# Reading an antibody interface on a bacterial branching enzyme

The target was a bacterial sequence annotated as a 1,4-alpha-glucan branching enzyme, possibly a single domain of it. Its binding site combined strands and loops, with charged side chains lying among aromatic and aliphatic ones.

Target sequence: MSESAKTTTDHDTIRKWAEARKGKPASVKGTGKGEEAGLLRINFPGYAEDNLEDISWEEFFEKFEEKKLAFLYQDEKDSHFSKLVNRDK

Starting antibody Fv: VH: QVQLVQSGAEVKKPGASVKVSCKAFGYTSTSYVLHWVRQAPGQGLEWVGWIRAGVGDTRYAQKFQGRVTMTRDTSISTAYMELSRLRSDDTAVYYCARLSSALADALDSWGQGTMVTVSS VL: DIQMTQSPSSVSASVGDRVTIACQASQYIYTLLNWYQQRPGKAPQLLIYAASSLHSGVPSRFSGSGSGTDFTLTINSLQPEDFATYYCQQNLHEYYTFGGGTKLEIK

Co-folded model of the target and the binder:
């Protein structure tokens, strides 16, 4: 029903969408391996969870490409809805 | 360990309102999301909506839009669901449940449930 | 809205049996499908998240599979405590929906 949702694999689109909402790339604590990022998230101010750690966009997109992810998001102003999903539709 | 403890059973007449509470224990942050899910006797689970405790924003299932209000008091780690203009088919057990981002936004902790009975 | 259809609505089985429960989404939901167990008189409990990942403390006899629209929950070597109702649930977007449930009864 929320039919404004889109998917993308374009890094610039993802970064622009997140940064327009003050979002920062993040990983869920305890899901990484050594220096590798774990489960990816976008961390928004005022919505922050204790279990997230901020990472660089470089680390984020490295894991994103390694796991062949896509970014599902609502292209509505001020929406913070996003998820990481597998690319293969 | 996260634990959710809900208020006690309620008996209401049609047309009244009910307010169910859900107190959270074991949280280290005020920024968490609680969902409300109900279950009529002998029936399946039905999603009602969610509230994000830190910010206070909400989302409601279309069926409940206009009759449900979710609020919270972060000073006592308690969320509330109020359902107005009650009908007999609102008779159900109402659960609160926590969203976990580490578990792909699944509902990993559930309250014990609050029975709300609506009868004339 | 995304409709979630579970089958069968009930199944009878014996301790030691293998049971498979199906869940179908009305549209593509990737692997954004969770499974819950509800024992009689109790609140639901998370069993599997993201289609196939076992929640902490869930016995390895439980497994989940599928992506897209078709998903299954499999229970190998049923135990007495597994007789319960099982629900699938999608969380592709902010509006969650549950399947109608599958009641697993002792034969």
């Amino acid at each position: 029903m929320s039919e404004s949702a889109k998917t993308t694999t374009d890094h610039d689109t993802i970064r622009k969408w997140a940064e327009a909402r003050k979002g920062k790339p993040a990983s869920v604590k305890g899901t990484g391996k050594g220096e590798e990022a774990g489960l990816l998230r976008i961390n928004f101010p005022g919505y922050a969870e204790d279990n997230l750690e901020d990472i660089s966009w470089e680390e984020f997109f490295e894991k994103f490409e390694e796991k062949k992810l896509a970014f599902l998001y609502q292209d509505e102003k001020d929406s913070h809805f996003s998820k990481l999903v597998n690319r293969d539709k | 360990q996260v634990q959710l403890v809900q208020s006690g059973a309620e008996v209401k007449k049609p047309g009244a309102s009910v307010k169910v509470s859900c107190k959270a224990f074991g949280y280290t942050s005020t920024s968490y999301v609680l969902h409300w899910v109900r279950q009529a006797p002998g029936q399946g689970l039905e999603w009602v909506g969610w509230i994000r405790a830190g910010v206070g924003d909400t989302r409601y299932a279309q069926k409940f839009q206009g009759r449900v209000t979710m609020t919270r008091d972060t000073s006592i780690s308690t969320a509330y669901m109020e359902l107005s203009r009650l009908r007999s088919d609102d008779t159900a057990v109402y659960y609160c449940a926590r969203l976990s981002s580490a578990l792909a936004d699944a509902l990993d902790s559930w309250g014990q449930g609050t029975m709300v009975t609506v009868s004339s | 809205d995304i409709q979630m259809t579970q089958s069968p609505s009930s199944v009878s089985a014996s301790v030691g049996d293998r049971v498979t429960i199906a869940c179908q989404a009305s549209q593509y939901i990737y692997t954004l499908l969770n499974w819950y167990q509800q024992r009689p008189g109790k609140a639901p409990q998370l069993l599997i998240y993201a289609a196939s990942s076992l929640h902490s403390g869930v016995p390895s006899r439980f497994s989940g599979s599928g992506s897209g629209t078709d998903f299954t929950l499999t229970i190998n070597s049923l135990q007495p405590e597994d007789f319960a109702t099982y629900y699938c649930q999608q969380n592709l977007h902010e509006y969650y929906t549950f399947g109608g449930g599958t009641k697993l009864e002792i034969k």

All structures and outcomes here were computed, not measured. Antibody residues carry HC (heavy chain) or LC (light chain), and unprefixed residues belong to the target. Numbering runs sequentially along each chain. Each trial was built on, and compared with, the best variant so far: the working design.

## HC CDR3 and the patch around Tyr47

In trial 1, grafting HC Ser101→Met and LC Asn91→Asp onto the starting design improved its predicted grip. Serine had hydrogen-bonded to Arg41 and Glu49; methionine bonded to both through its backbone and added nonpolar contact with Tyr47 and Leu52. The aspartate added a salt bridge to Lys83. Either could have helped, and both were carried forward.

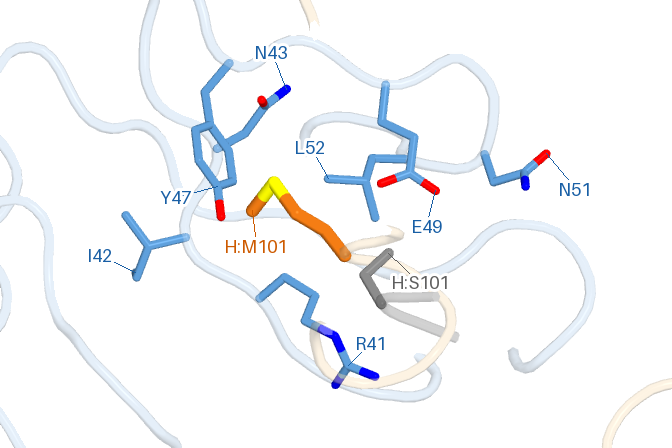
HC Ser101→Met near Arg41, Tyr47, Glu49 and Leu52, with the old side chain gray, the new one orange and target residues blue. Only one of the repeated predictions is pictured each time, with dashes for its possible hydrogen bonds; the discussion ignores those that don't recur across predictions.

In trial 2, the model said HC Met101→Asp greatly weakened the interface. No reliable pose emerged. A carboxylate probably suited neither the nonpolar patch nor the like charge of Glu49. Methionine stayed.

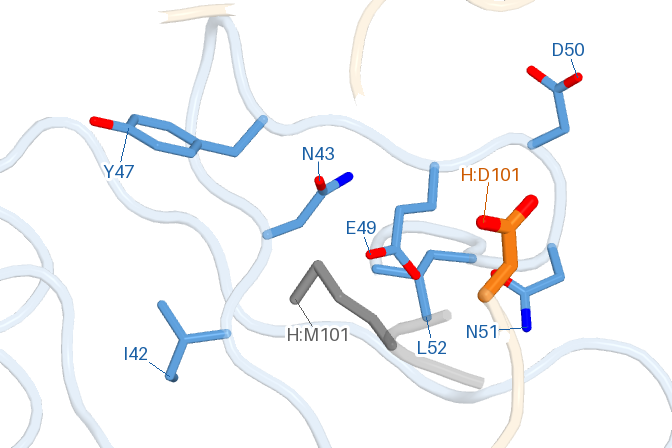
HC Met101→Asp beside Tyr47, Glu49, Asp50 and Leu52.

Trial 3, HC Met101→Ile with LC Asp91→Asn, was computed to rank above the working design. The LC 91 salt bridge disappeared, but branched isoleucine nestled against Arg41 and Glu49 as well as Tyr47 and Leu52. HC Ala102 also reached Leu52, and HC Arg52 bonded to the Asp78 backbone. Both changes were kept, leaving HC Ile101 as the only difference from the start.

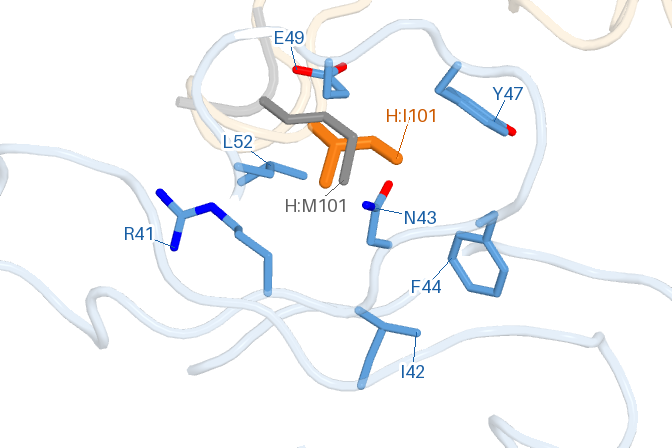
HC Met101→Ile among Arg41, Tyr47, Glu49 and Leu52.

## The heavy chain along the Gly46–Glu49 loop

As a result of HC Ser31→Asn and HC Arg52→Ile in trial 4, predicted affinity decreased. Asparagine gained a hydrogen bond to the Gly46 backbone. Isoleucine, in CDR2, leaned on Tyr47 but could not replace arginine's hydrogen bonds to Asp78 and His80, possibly the greater cost. Neither change was kept.

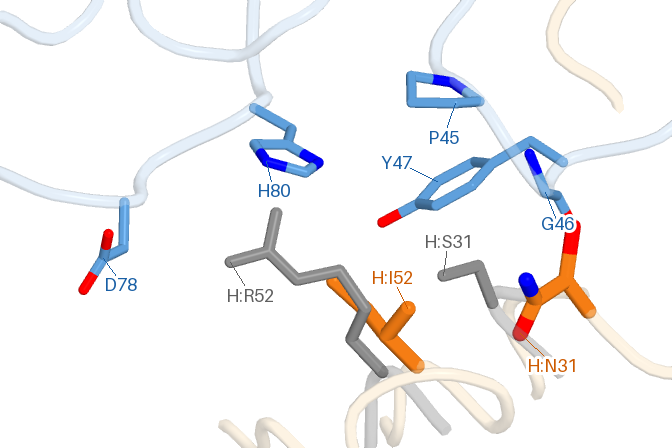
HC Ser31→Asn and HC Arg52→Ile with Gly46, Tyr47, Asp78 and His80.

Trial 5 introduced HC Ala102→Tyr and LC Tyr30→Ile, which sharply loosened the modelled grip. Alanine had rested against Leu52, its backbone bonded to Arg41 and Glu49. Tyrosine instead met Val28, Lys29 and Thr31 in a shifted pose, suggesting it lacked room in the original spot. LC 30 moved from Val85 to Lys89. The pair was dropped.

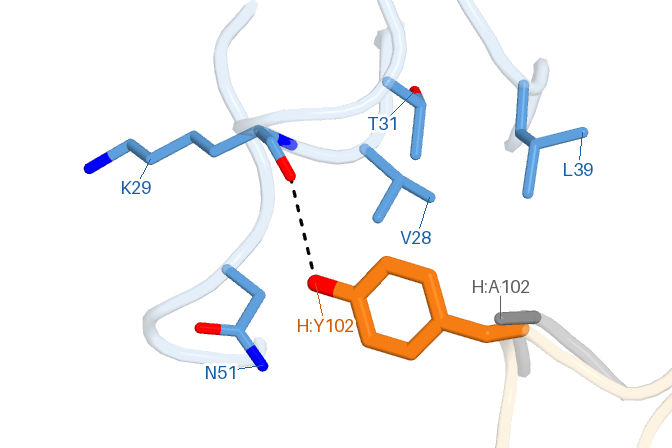
HC Ala102→Tyr near Val28, Lys29 and Thr31, with the old binder laid onto the new pose.

In trial 6, HC Val33→Lys and LC Tyr30→Met were predicted to weaken the interface severely. Valine's contact with Tyr47 gave way to a lysine that only grazed Glu49, despite their opposite charges. Methionine found Leu72 and Val85, but the antibody shifted and HC Arg52 lost its bonds to Asp78 and His80. The working design stood.

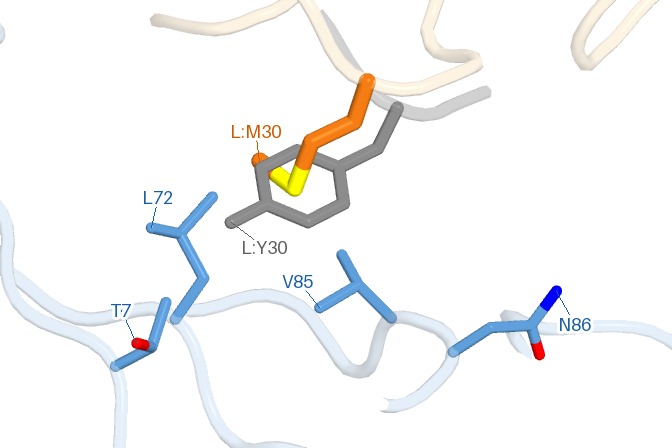
LC Tyr30→Met beside Leu72, Val85 and Asn86.

Trial 7, HC Tyr32→Phe, came out about level with the working design in the calculation. A backbone hydrogen bond with Gly46 faded to a light touch, so neither that bond nor the hydroxyl seemed essential. Tyrosine was retained.

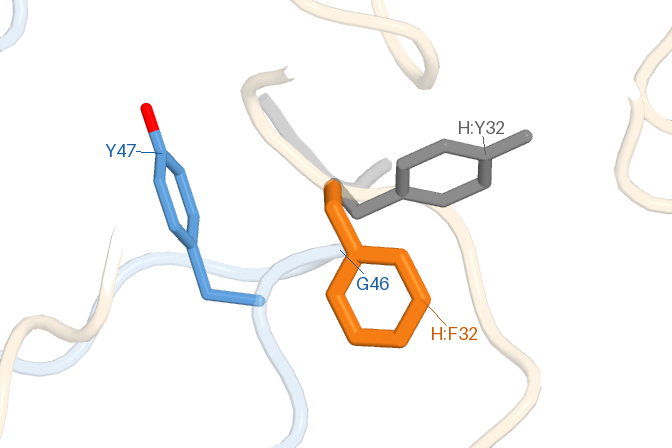
HC Tyr32→Phe beside Gly46 and Tyr47.

With HC Ile101→Phe and HC Ala102→Asp in trial 8, expected affinity fell steeply, and the antibody could not be placed with confidence. A bulky ring and a negative charge near Glu49 were both plausible causes. Neither was adopted.

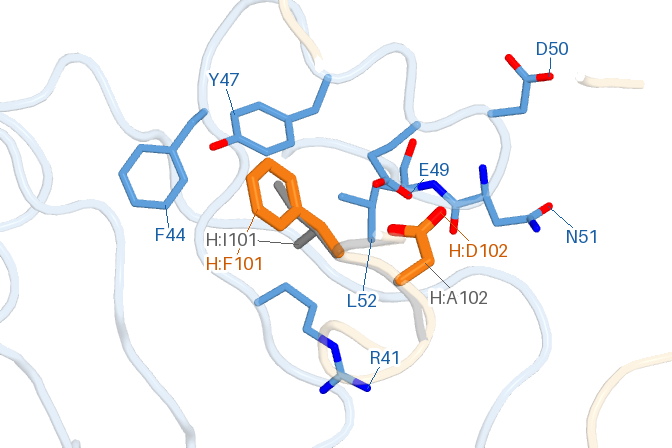
HC Ile101→Phe and HC Ala102→Asp laid onto the earlier pose, near Arg41, Tyr47, Glu49 and Leu52.

## LC CDR3 facing Phe81 and Lys83

In trial 9, adding LC His93→Thr tightened the predicted grip. Both residues merely brushed Phe81, so the contacts did not explain the gain. Threonine joined the working design.

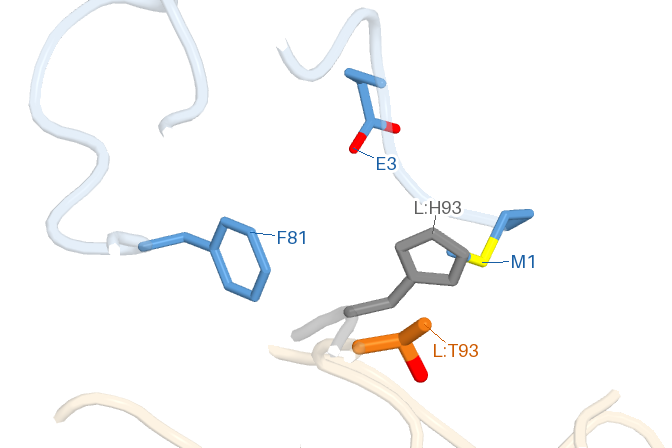
LC His93→Thr with Met1, Glu3 and Phe81.

In trial 10, the model said HC Ala102→Tyr with LC Leu92→Val weakened the interface. LC 92 made only faint contact either way. As in trial 5, tyrosine settled against Val28 and Thr31 and the pose moved; HC Ile101 lost its packing against Arg41 and its bond to Glu49. The repetition pointed toward tyrosine's bulk, and both changes were discarded.

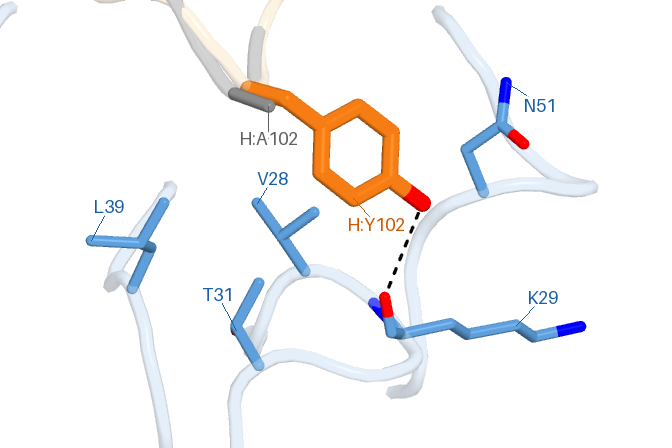
HC Ala102→Tyr beside Val28, Lys29 and Thr31, with the old binder superimposed on the new pose.

Trial 11, LC Leu32→Asn with LC Thr93→Val, was computed to fall below the working design. Leucine had lain against Lys83, probably along its hydrocarbon stem, whereas polar asparagine hardly reached it. Valine picked up contact with Met1, but the pair was not kept.

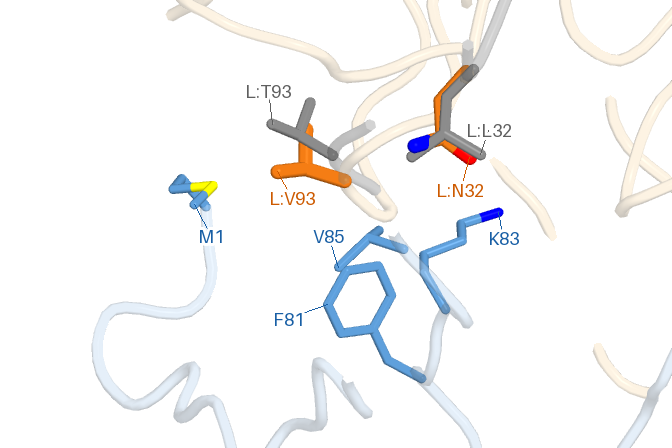
LC Leu32→Asn and LC Thr93→Val with Met1, Phe81, Lys83 and Val85.

Following HC Thr28→Met and LC Asn91→Asp in trial 12, predicted affinity declined. Methionine only skimmed Asp50, from a position that had made no steady contact. Aspartate restored the salt bridge to Lys83, but the pose shifted, and HC Val33 and HC Ile101 came off Tyr47. The added charge pair apparently could not offset the lost packing, and neither change stayed.

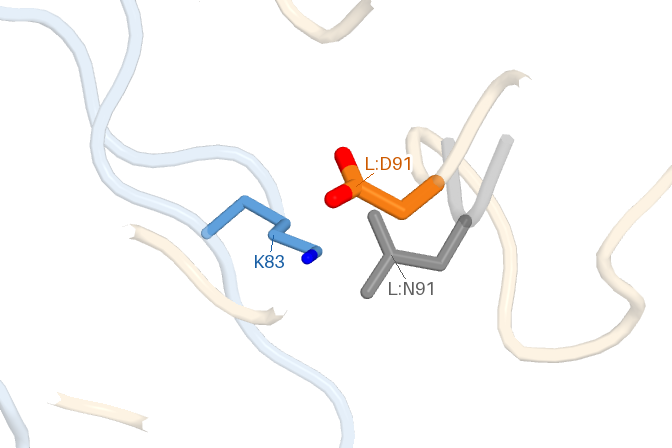
LC Asn91→Asp facing Lys83.

In trial 13, grafting on HC Ser31→Gly and LC Asn91→Tyr loosened the modelled grip. Glycine gave up serine's contact with Gly46. Tyrosine preserved the backbone bond to Lys83, while LC Tyr28 parted from Lys89. The effects could not be separated, and both changes were set aside.

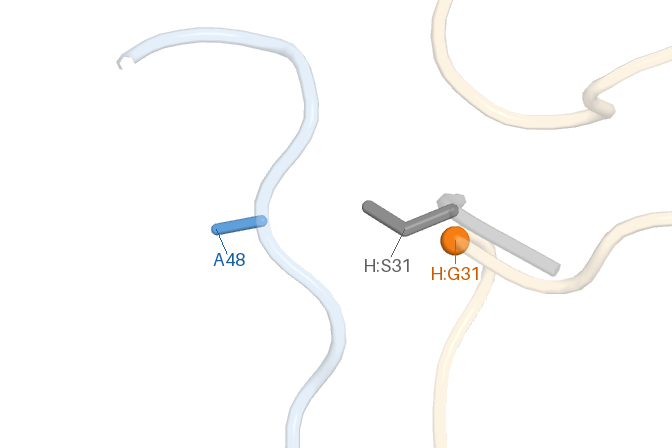
HC Ser31→Gly near Ala48, with the old binder laid onto the new pose.

## HC CDR3 and the surrounding rim

In trial 14, HC Ile101→Gly was predicted to weaken the interface greatly. The backbone bond to Arg41 survived, but all the side-chain packing vanished, the pose shifted, and both HC 101 and HC Ala102 lost their bonds to Glu49. This single change suggested that isoleucine both filled the patch and held the loop's backbone in place. Isoleucine stayed.

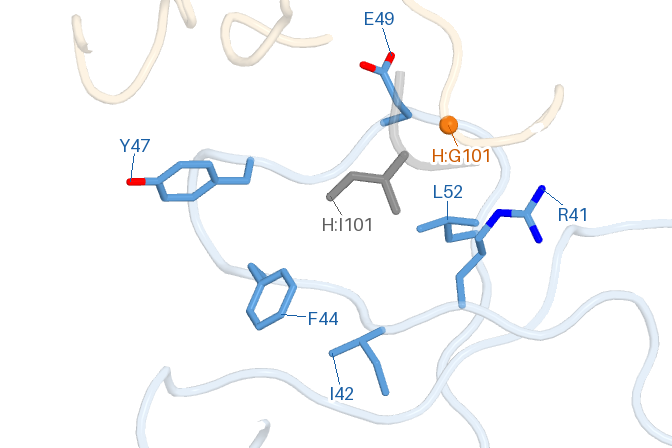
HC Ile101→Gly among Arg41, Tyr47, Glu49 and Leu52.

Trial 15, HC Arg98→Ile with LC Glu94→Leu, ranked below the working design in the prediction. HC 98 lost its marginal contact with Tyr47 and Ala48. Leucine still lay against Phe81 but could not make glutamate's hydrogen bond to Gln74, a possible source of the loss. Neither was carried forward.

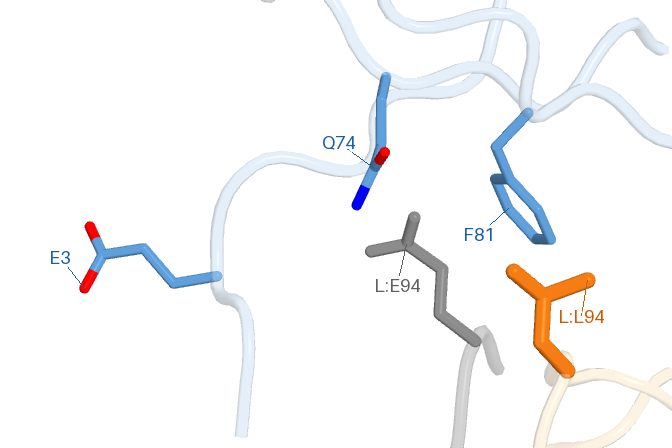
LC Glu94→Leu with Glu3, Gln74 and Phe81.

As a result of HC Ala102→His and LC Tyr28→Gln in trial 16, expected affinity dropped sharply. Like tyrosine at HC 102, histidine ended up by Val28 and Lys29 in a displaced pose, and HC Val33 and HC Ile101 left Tyr47. Glutamine also forfeited the ring's contact with Lys89. Both were rejected.

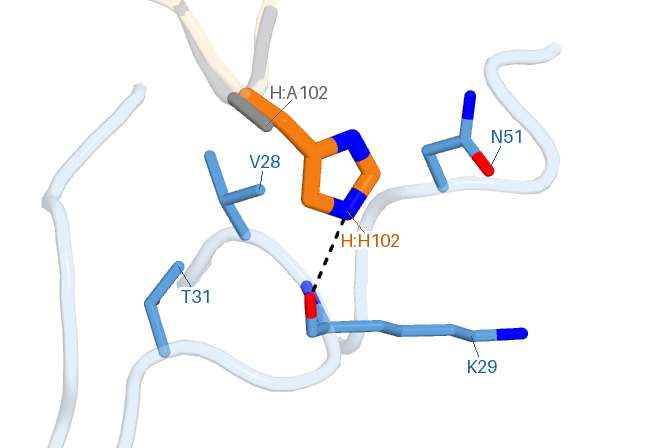
HC Ala102→His near Val28, Lys29 and Asn51, with the old binder laid onto the new pose.

In trial 17, HC Ser31→Thr left the predicted grip about unchanged. Serine had touched Gly46 and threonine made no steady contact, suggesting that this contact mattered little. Serine remained.

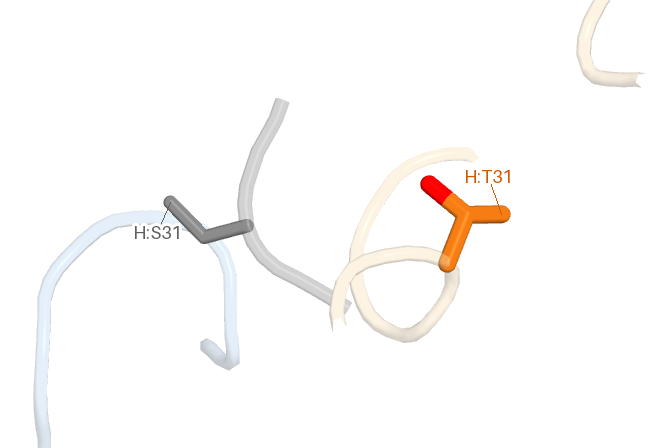
HC Ser31→Thr, with the old binder laid onto the new pose and no target residue close enough to draw.

## The whole interface

The best design came from trial 9, differing from the start by HC Ser101→Ile and LC His93→Thr. It was predicted to be far better than the start, with moderate confidence in its interface.

Final design: VH: QVQLVQSGAEVKKPGASVKVSCKAFGYTSTSYVLHWVRQAPGQGLEWVGWIRAGVGDTRYAQKFQGRVTMTRDTSISTAYMELSRLRSDDTAVYYCARLSIALADALDSWGQGTMVTVSS VL: DIQMTQSPSSVSASVGDRVTIACQASQYIYTLLNWYQQRPGKAPQLLIYAASSLHSGVPSRFSGSGSGTDFTLTINSLQPEDFATYYCQQNLTEYYTFGGGTKLEIK

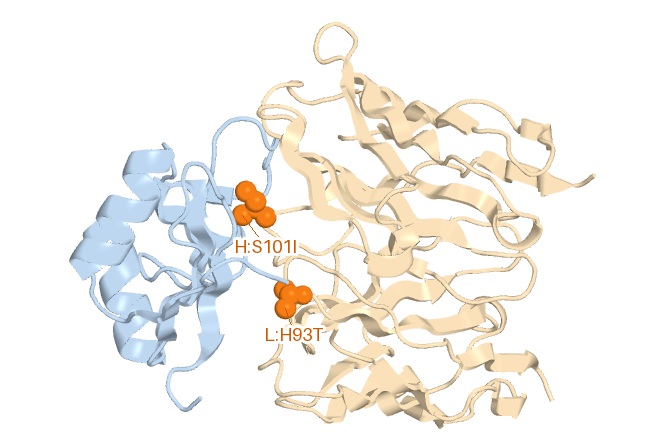
The final complex, with the target pale blue, the binder pale orange and side chains that differ from the start as orange spheres.

For this target, the predictions favored an aliphatic side chain at HC 101, with isoleucine the best tried, filling the space between Arg41, Tyr47, Glu49 and Leu52. Beside it they favored a small residue, alanine, at HC 102, letting both backbones bond to Arg41 and Glu49. Threonine was preferred to histidine at LC 93, for no evident structural reason.

Less certain support, drawn from paired changes, went to nonpolar HC Val33 on Tyr47 and LC Leu32 on Lys83, aromatic LC Tyr28 and LC Tyr30 by Lys89 and Val85, and hydrogen bonds from HC Arg52 to Asp78 and His80 and from LC Glu94 to Gln74. HC Asp105 supplied a salt bridge to Lys83 but was never varied. The predictions argued against glycine or aspartate at HC 101, rings at HC 102, and new charge pairs gained at the expense of packing on Tyr47.